Q: The target is a FeoA family protein: MKNKTSGTEFENNGENEDITYSSTIRKKVSVMDFGEYGEIVDIDNSLRGRVAGMGIRVRKTLKMITKQPVKGPVVVVVDESQISLGLDMAEKIKVEVKR

The starting minibinder is: SREEEAREVIKEFLDEVFNNAVSEEGPYSKEDKKEWIESNTENPLAYLKKKYGSVEHLSPEDVKEIMESGL

Co-folded model of the target and the binder:
């Protein structure tokens, strides 16, 4: 599947995909699908101190093990530990997911 | 059936993690929890079937350990 948008995604000399060569996308943890994983690239300043003790830090790998979008918490795996986060917190964490 | 046993273990795991979720927002409704558990049961079950061929050789304890390991 490719990144898409009418004018907001990437445009290149080719027909599609973004300019990034890695075929990666950044998405909020709150919209990750079951089984997706990626590197944490951003954590809202309001959360950093509160989630660091759980092992949620930039550059860590995060794996989603719940289906979204479903109203309820997300469950993620970081450093082999399951962490349950409310959607409000999951909205403030971004990961880079390879395609 | 073995599949129903696996599904029930998955649901028990999901119930526990739902109750322990960290959140800045208030609690979810009972209907939200029910829908969340139902929606999140079938993907782990399908994963187990794909990875192990079937769940017929997975005891309830095996399923629990796999869920707790993060799949």
């Amino acid at each position: 599947m490719k990144n898409k948008t009418s004018g907001t995604e990437f445009e290149n000399n080719g027909e599609n995909e973004d300019i990034t060569y890695s075929s990666t996308i950044r998405k909020k943890v709150s919209v990750m699908d079951f089984g997706e994983y990626g590197e944490i690239v951003d954590i809202d300043n309001s959360l950093r101190g509160r989630v660091a003790g759980m092992g949620i830090r930039v550059r860590k790998t995060l794996k989603m093990i719940t289906k979204q979008p479903v109203k309820g918490p997300v469950v993620v795996v970081v450093d082999e530990s399951q962490i349950s986060l409310g959607l409000d917190m999951a909205e403030k964490i971004k990961v880079e997911v390879k395609r | 059936s073995r599949e129903e046993e696996a599904r029930e273990v998955i649901k028990e795991f999901l119930d526990e993690v739902f109750n322990n979720a960290v959140s800045e927002e208030g609690p979810y409704s009972k209907e939200d929890k029910k829908e969340w558990i139902e929606s999140n049961t079938e993907n782990p079950l399908a994963y187990l079937k794909k990875k192990y061929g079937s769940v017929e050789h997975l005891s309830p304890e095996d399923v629990k350990e796999i869920m707790e390991s993060g799949l």

Where do they meet?

A: The binder's first two helices cover target V70 to V75, with binder F18 and W36 against target P73. The loop between them pairs its backbone with target S84 and G86 and reaches target R50 and D88. Further along, the binder meets target F34 and Q82. All structures and binding outcomes here are computed, with no experiment behind them.

Q: Binder V22 pairs with the backbone of target S84 and G86, while binder W36 lies across target T66, V70, G72, P73 and V75. Which way does binding move with V22I/W36T?

A: Sharply downward, in the prediction, and no reliable pose emerges. Threonine probably cannot replace the broad tryptophan ring, though isoleucine may contribute too.

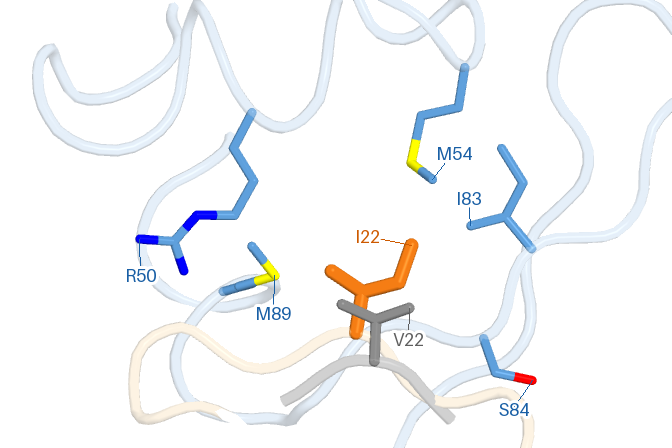
V22I is shown with the old side chain gray, the new one orange, and target R50, M54, S84 and M89 blue. Throughout, dashed lines are the polar contacts of just the one model drawn; the discussion ignores those that don't recur across predictions.

Q: Binder E24 forms a salt bridge with target R50, and binder N40 hydrogen-bonds to target K67's backbone. Does E24Y/N40H help or hurt?

A: It is predicted to hurt badly. The binder cannot be placed with confidence, perhaps because both rings disrupt polar contacts.

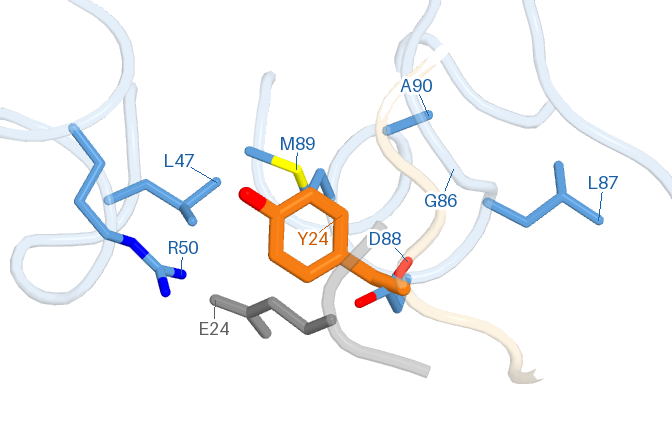
E24Y is overlaid on the earlier pose, near target L47, R50 and D88.

Q: Binder N19 has no steady contact, and S39 rests on target V70. Claim: N19D/S39T binds better. Agree or disagree?

A: Agree, predicted binding improves, and both edits carry forward. D19 makes no steady contact and T39 still rests on target V70, so the contacts leave the gain unexplained.

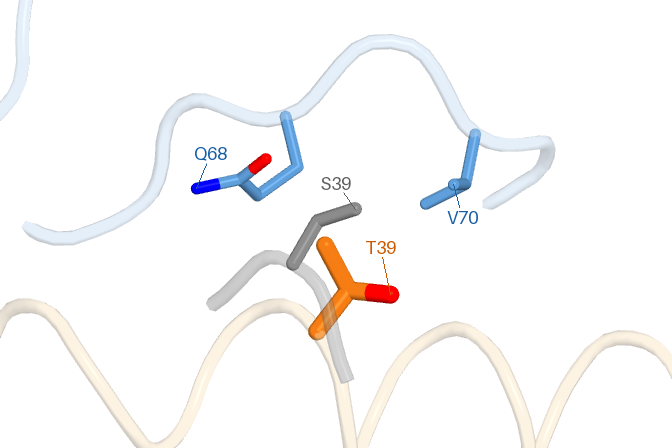
S39T is shown with target Q68 and V70.

Q: Binder N20, in the first helix, grazes target S84. Does N20Y do anything at all?

A: Yes, it greatly weakens predicted binding, leaving no dependable pose. A bulky ring may not fit so near the backbone pairing.

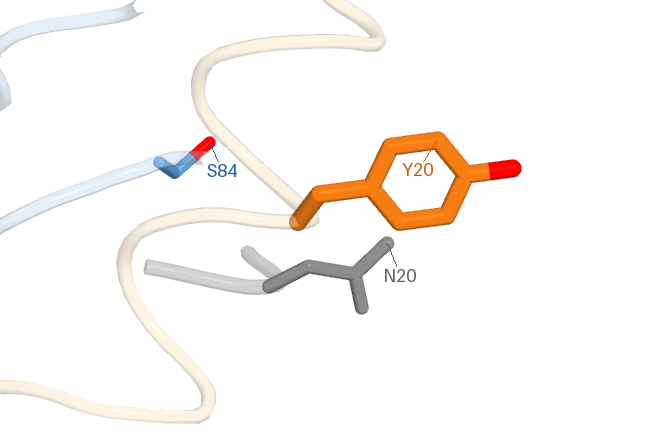
N20Y appears beside target S84.

Q: Binder K34 and E42, in the second helix, lack steady target contacts. Does K34R/E42K reduce binding?

A: No, predicted binding holds. Neither new side chain engages the target, which probably explains why even a charge reversal is tolerated. The edits are not kept.

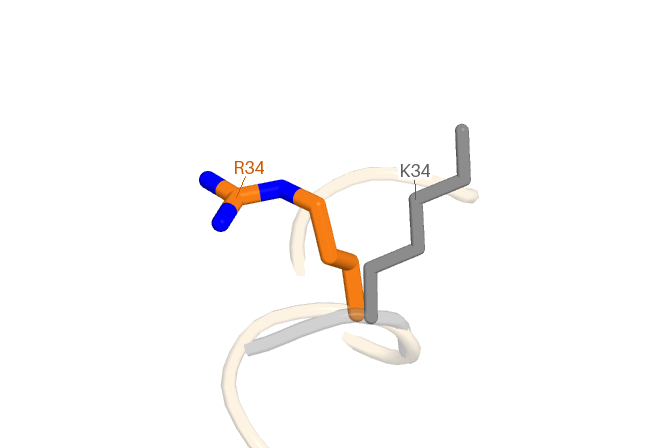
K34R is shown with no target residue close enough to draw.

Q: Binder F13 lies against target Q82, which binder E68 now only brushes, and binder P44 rests on target F34. Where does F13Y/P44R/E68K take binding?

A: Upward, as modelled, making this the best design so far. Y13 and the backbone of K68 hydrogen-bond to target Q82, while R44 grazes target I65 and Q82. Binder T39 and N43 gain contact with target K67, though contacts with target V75 and K63 go. Tyrosine's added hydroxyl plausibly suits the glutamine, but no edit can be credited alone.

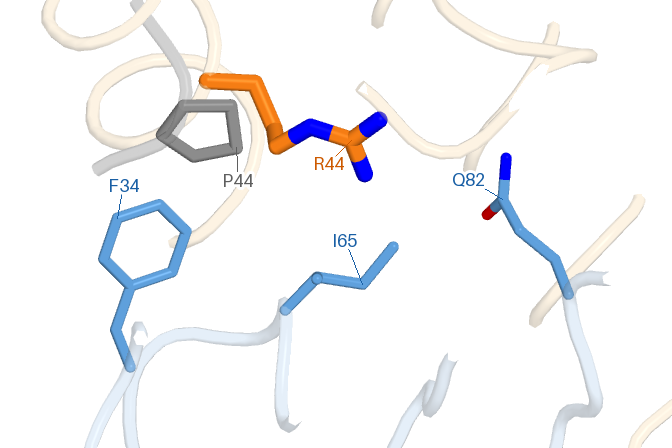
P44R is shown with target F34, I65 and Q82.

Q: Binder E24 leans on target R50 and pairs with its charge, while binder R44 and G70 both skim target I65 and Q82. Is E24D/R44N/G70A a help or a hindrance?

A: A large predicted hindrance. D24 keeps the salt bridge but loses the packing, N44 makes only glancing contacts, and A70 presses on target V77. Binder N43 also leaves target F34. Aspartate's shorter reach or alanine's added bulk could be responsible.

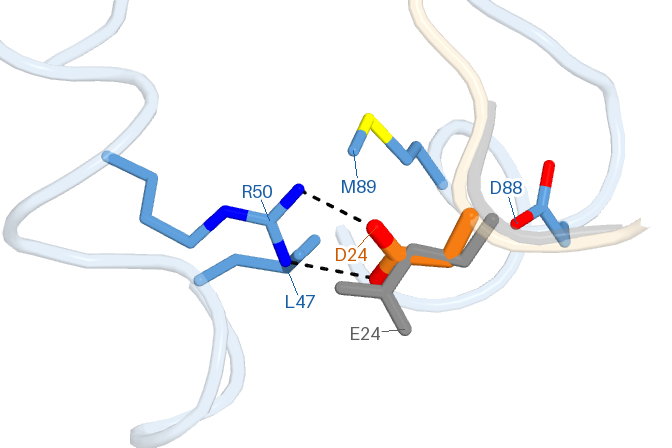
E24D appears among target L47, R50, D88 and M89.

Q: Binder T39 touches target K67, and binder G53 sits in a loop without steady contact. Would you agree that T39S/G53P beats the best design so far?

A: No, it is predicted to bind far worse, with no trustworthy pose. Proline may strain a turn that glycine allows, and T39S also undoes part of an earlier gain's pair of edits.

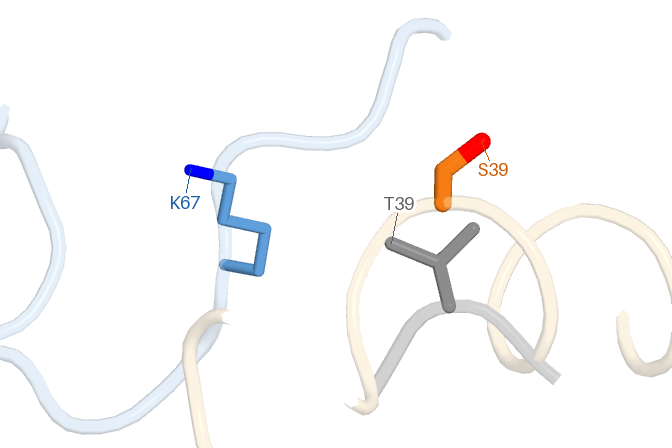
T39S is overlaid on the earlier pose beside target K67.

Q: Besides its backbone pairing, binder V22 nestles against target M54 and M89. Binder E25's backbone bonds to target D88. Does V22L/E25Y make any difference?

A: Yes, modelled binding is much weaker. L22 has no steady contact, while Y25 bonds to target S84's backbone and lies on target L85, G86 and M89. The loop seems to rearrange, with tyrosine a poor substitute for valine's pairing.

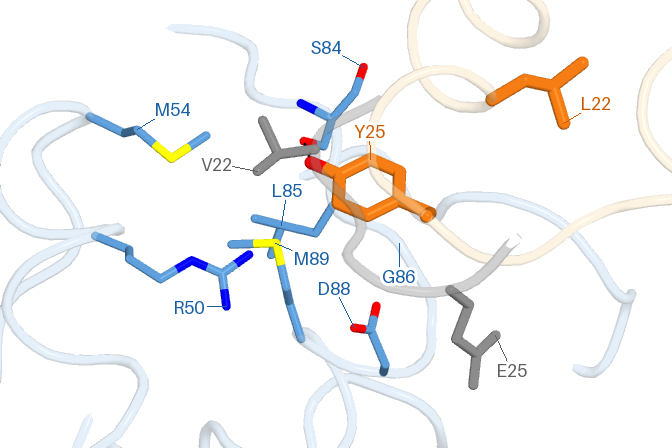
V22L and E25Y are shown with target M54, S84, G86 and M89.

Q: Binder W36 covers target T66, G72 and P73 and bonds to that proline's backbone. Binder N43 touches target F34 and K67. Does W36M/N43T weaken binding?

A: Yes, greatly, according to the prediction. The pose shifts, M36 only brushes target K71 and G72, and T43 moves to target P69 and V70. Methionine lacks tryptophan's flat face and hydrogen-bond donor, which may be part of the cause.

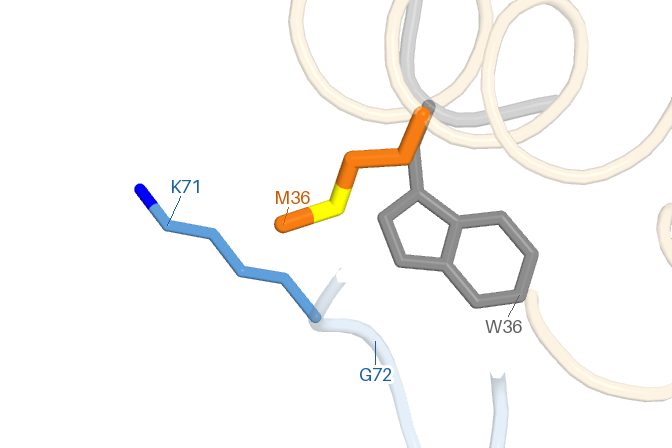
W36M appears with target K71 and G72, the old binder overlaid on the new pose.

Q: Binder S23 hydrogen-bonds to target D88. Which direction does binding move with S23Y?

A: Nowhere; the prediction stays about flat, and serine remains. Y23 loses that bond and grazes target R50, while binder E24 gains contact with target M89. The serine bond appears dispensable.

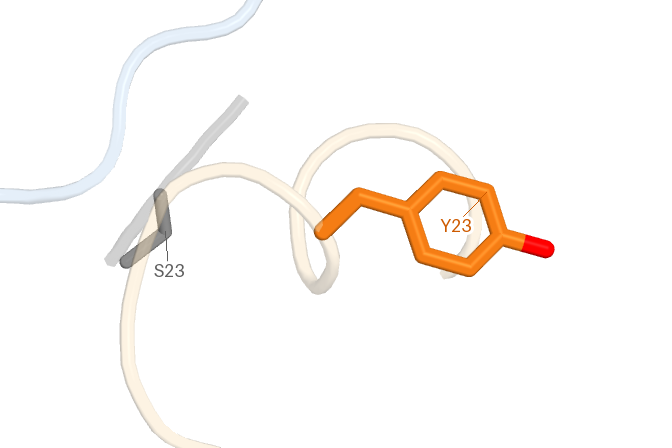
S23Y is shown with the old binder overlaid on the new pose and no target residue close enough to draw.

Q: Binder D19 has no steady contact, W36 sits on target P73, and binder K68's backbone bonds to target Q82. Does D19N/W36Y/K68L help or hurt?

A: It hurts predicted binding. Y36 covers target V70, G72 and P73, and both it and L68 preserve their predecessors' hydrogen bonds. Tyrosine seems a partial mimic of tryptophan, but the contacts do not identify the costly edit.

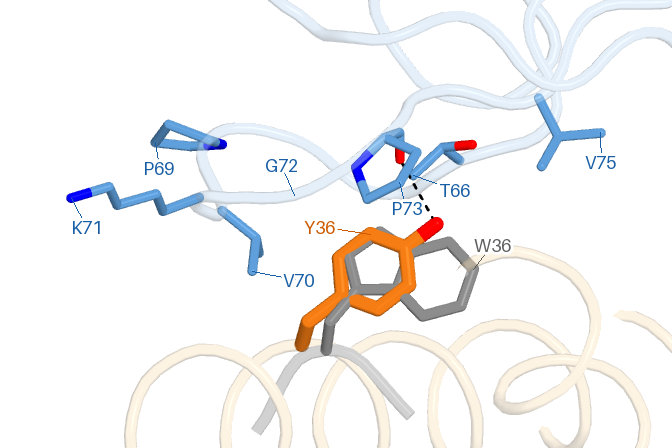
W36Y is shown with target T66, V70, G72, P73 and V75.

Q: Binder E35 has no steady partner, and K68 has that backbone bond to target Q82. Claim: E35K/K68T is the better binder. Agree?

A: Agree, it is expected to bind better and becomes the best design so far. K35 has no steady partner either and T68 keeps the same bond, so the contacts offer no explanation.

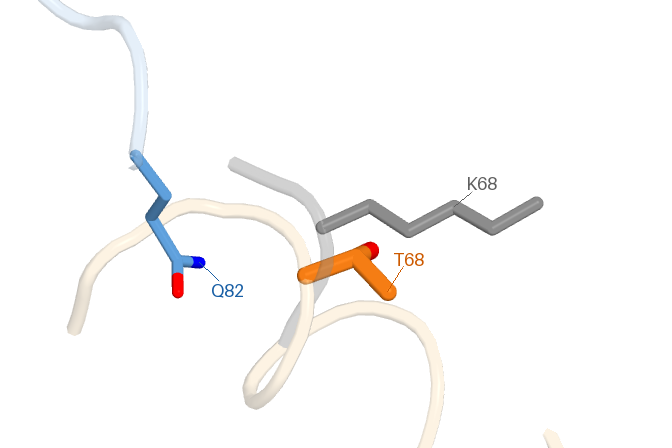
K68T appears beside target Q82.

Q: Binder S23 bonds to target D88, binder Y28 spans target K71, G72, P73 and L87, and binder N43 meets target F34 and K67. Does S23L/Y28S/N43W change anything?

A: Yes, computed binding falls steeply. W43 keeps the same partners, but L23 merely skims target G86, and S28 target G72. Since position 23 tolerates tyrosine, losing the Y28 ring and its bond to target L87's backbone is a likelier cause, though unproven.

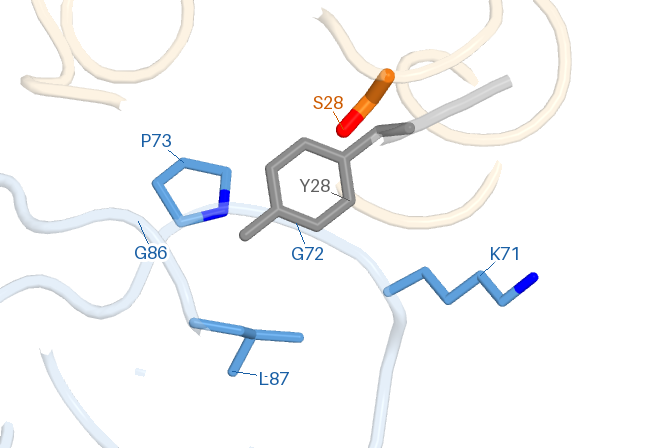
Y28S is shown with target K71, G72, P73, G86 and L87.

Q: Binder E25 now just grazes target D88, and binder R44 bonds to target I65's backbone. Does E25M/R44K reduce binding?

A: Yes, the predicted loss is large, and no convincing pose remains. These modest contacts do not readily explain so big a drop.

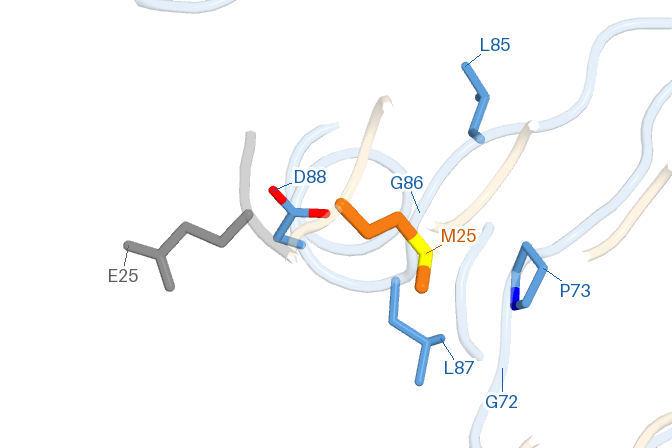
E25M is overlaid on the earlier pose near target P73, G86 and D88.

Q: Which way does binding go with R44F alone, replacing the arginine that bonds to target I65?

A: It stays roughly level in the prediction, so arginine is retained. F44 lies against target F34 and I65, and that nonpolar contact may offset the lost hydrogen bond.

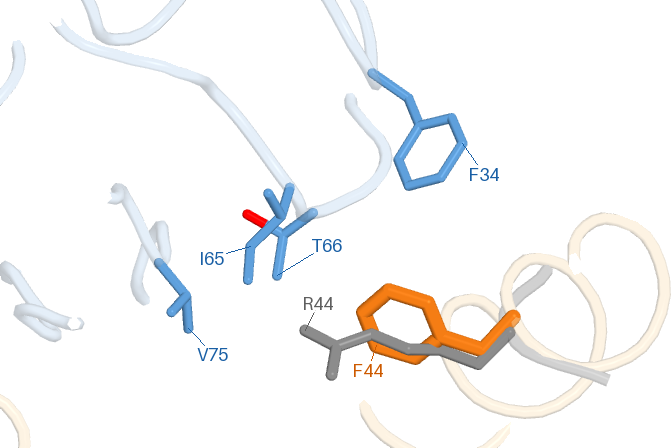
R44F appears with target F34, I65, T66 and V75.

Q: Binder T68's backbone bonds to target Q82, and binder G70 lightly touches target K63, I65, V77 and Q82. Does T68L/G70L help or hurt?

A: It hurts severely, as modelled, and the pose becomes uncertain. An earlier candidate keeps its Q82 bond with leucine at binder position 68, so crowding at 70 is the stronger suspect.

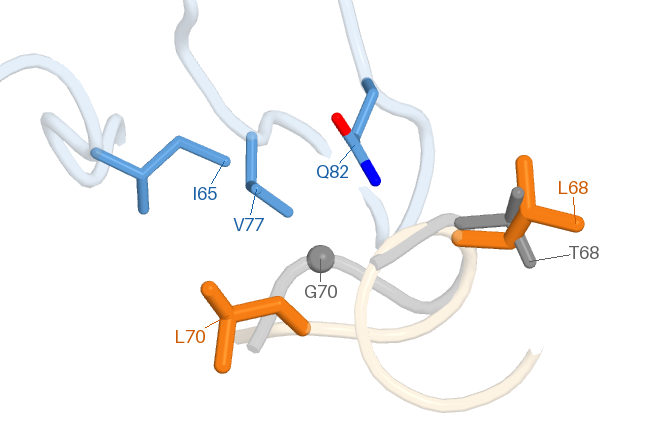
T68L and G70L are overlaid on the earlier pose by target I65, V77 and Q82.

Q: Binder T41, in the second helix, has no steady target contact. Claim: T41L improves on the best design so far. Agree or disagree?

A: Agree, predicted binding is better, and the edit is kept. L41 makes no steady contact either. Binder V17 regains target V75, and binder N40 replaces W36 against target T66, but the neutral R44F candidate shows those shifts too. Leucine favors helices more than threonine does, so it may steady the binder itself.

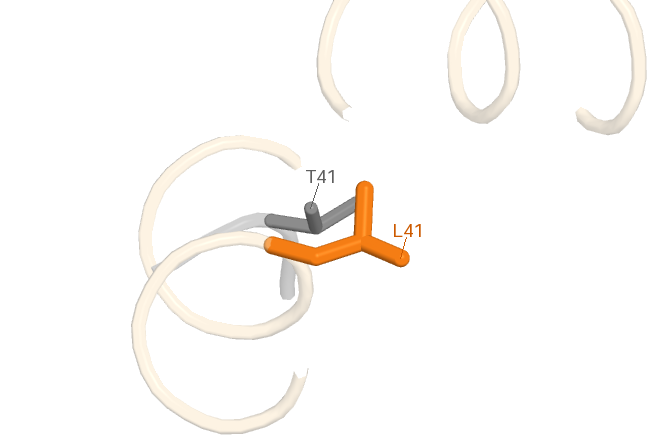
T41L is shown with no target residue within drawing range.

Q: Which design is best overall?

A: The one carrying F13Y/N19D/E35K/S39T/T41L/P44R/E68T, predicted to bind far better than the start, with a confidently modelled interface: SREEEAREVIKEYLDEVFDNAVSEEGPYSKEDKKKWIETNLENRLAYLKKKYGSVEHLSPEDVKEIMTSGL

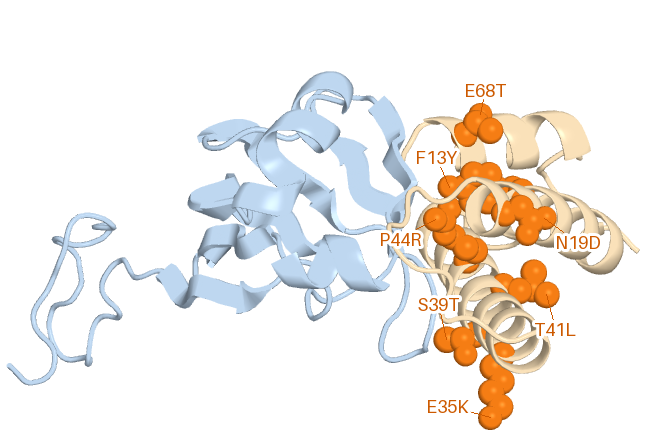
The final complex shows the target pale blue, the binder pale orange, and side chains that differ from the start as orange spheres.

Q: What does this target want from a binder?

A: The predictions favor aromatic rings around target G72 and P73, supplied by binder F18, Y28 and W36, the latter two also hydrogen-bonding to target backbone. They favor a compact valine at binder 22, paired with target S84 and G86 and tucked against two methionines, and glutamate at binder 24, reaching target R50 and K92. Target Q82 takes hydrogen bonds from binder Y13 and the backbone near binder 68. Binder 44 accepts arginine or phenylalanine, and leucine helps at 41 without steady target contact.

They argue against a bulky ring at binder 20. Less certainly, because those edits come in combination, they discourage enlarging binder V22 or G70, shrinking Y28 or W36, and replacing E24 or E25.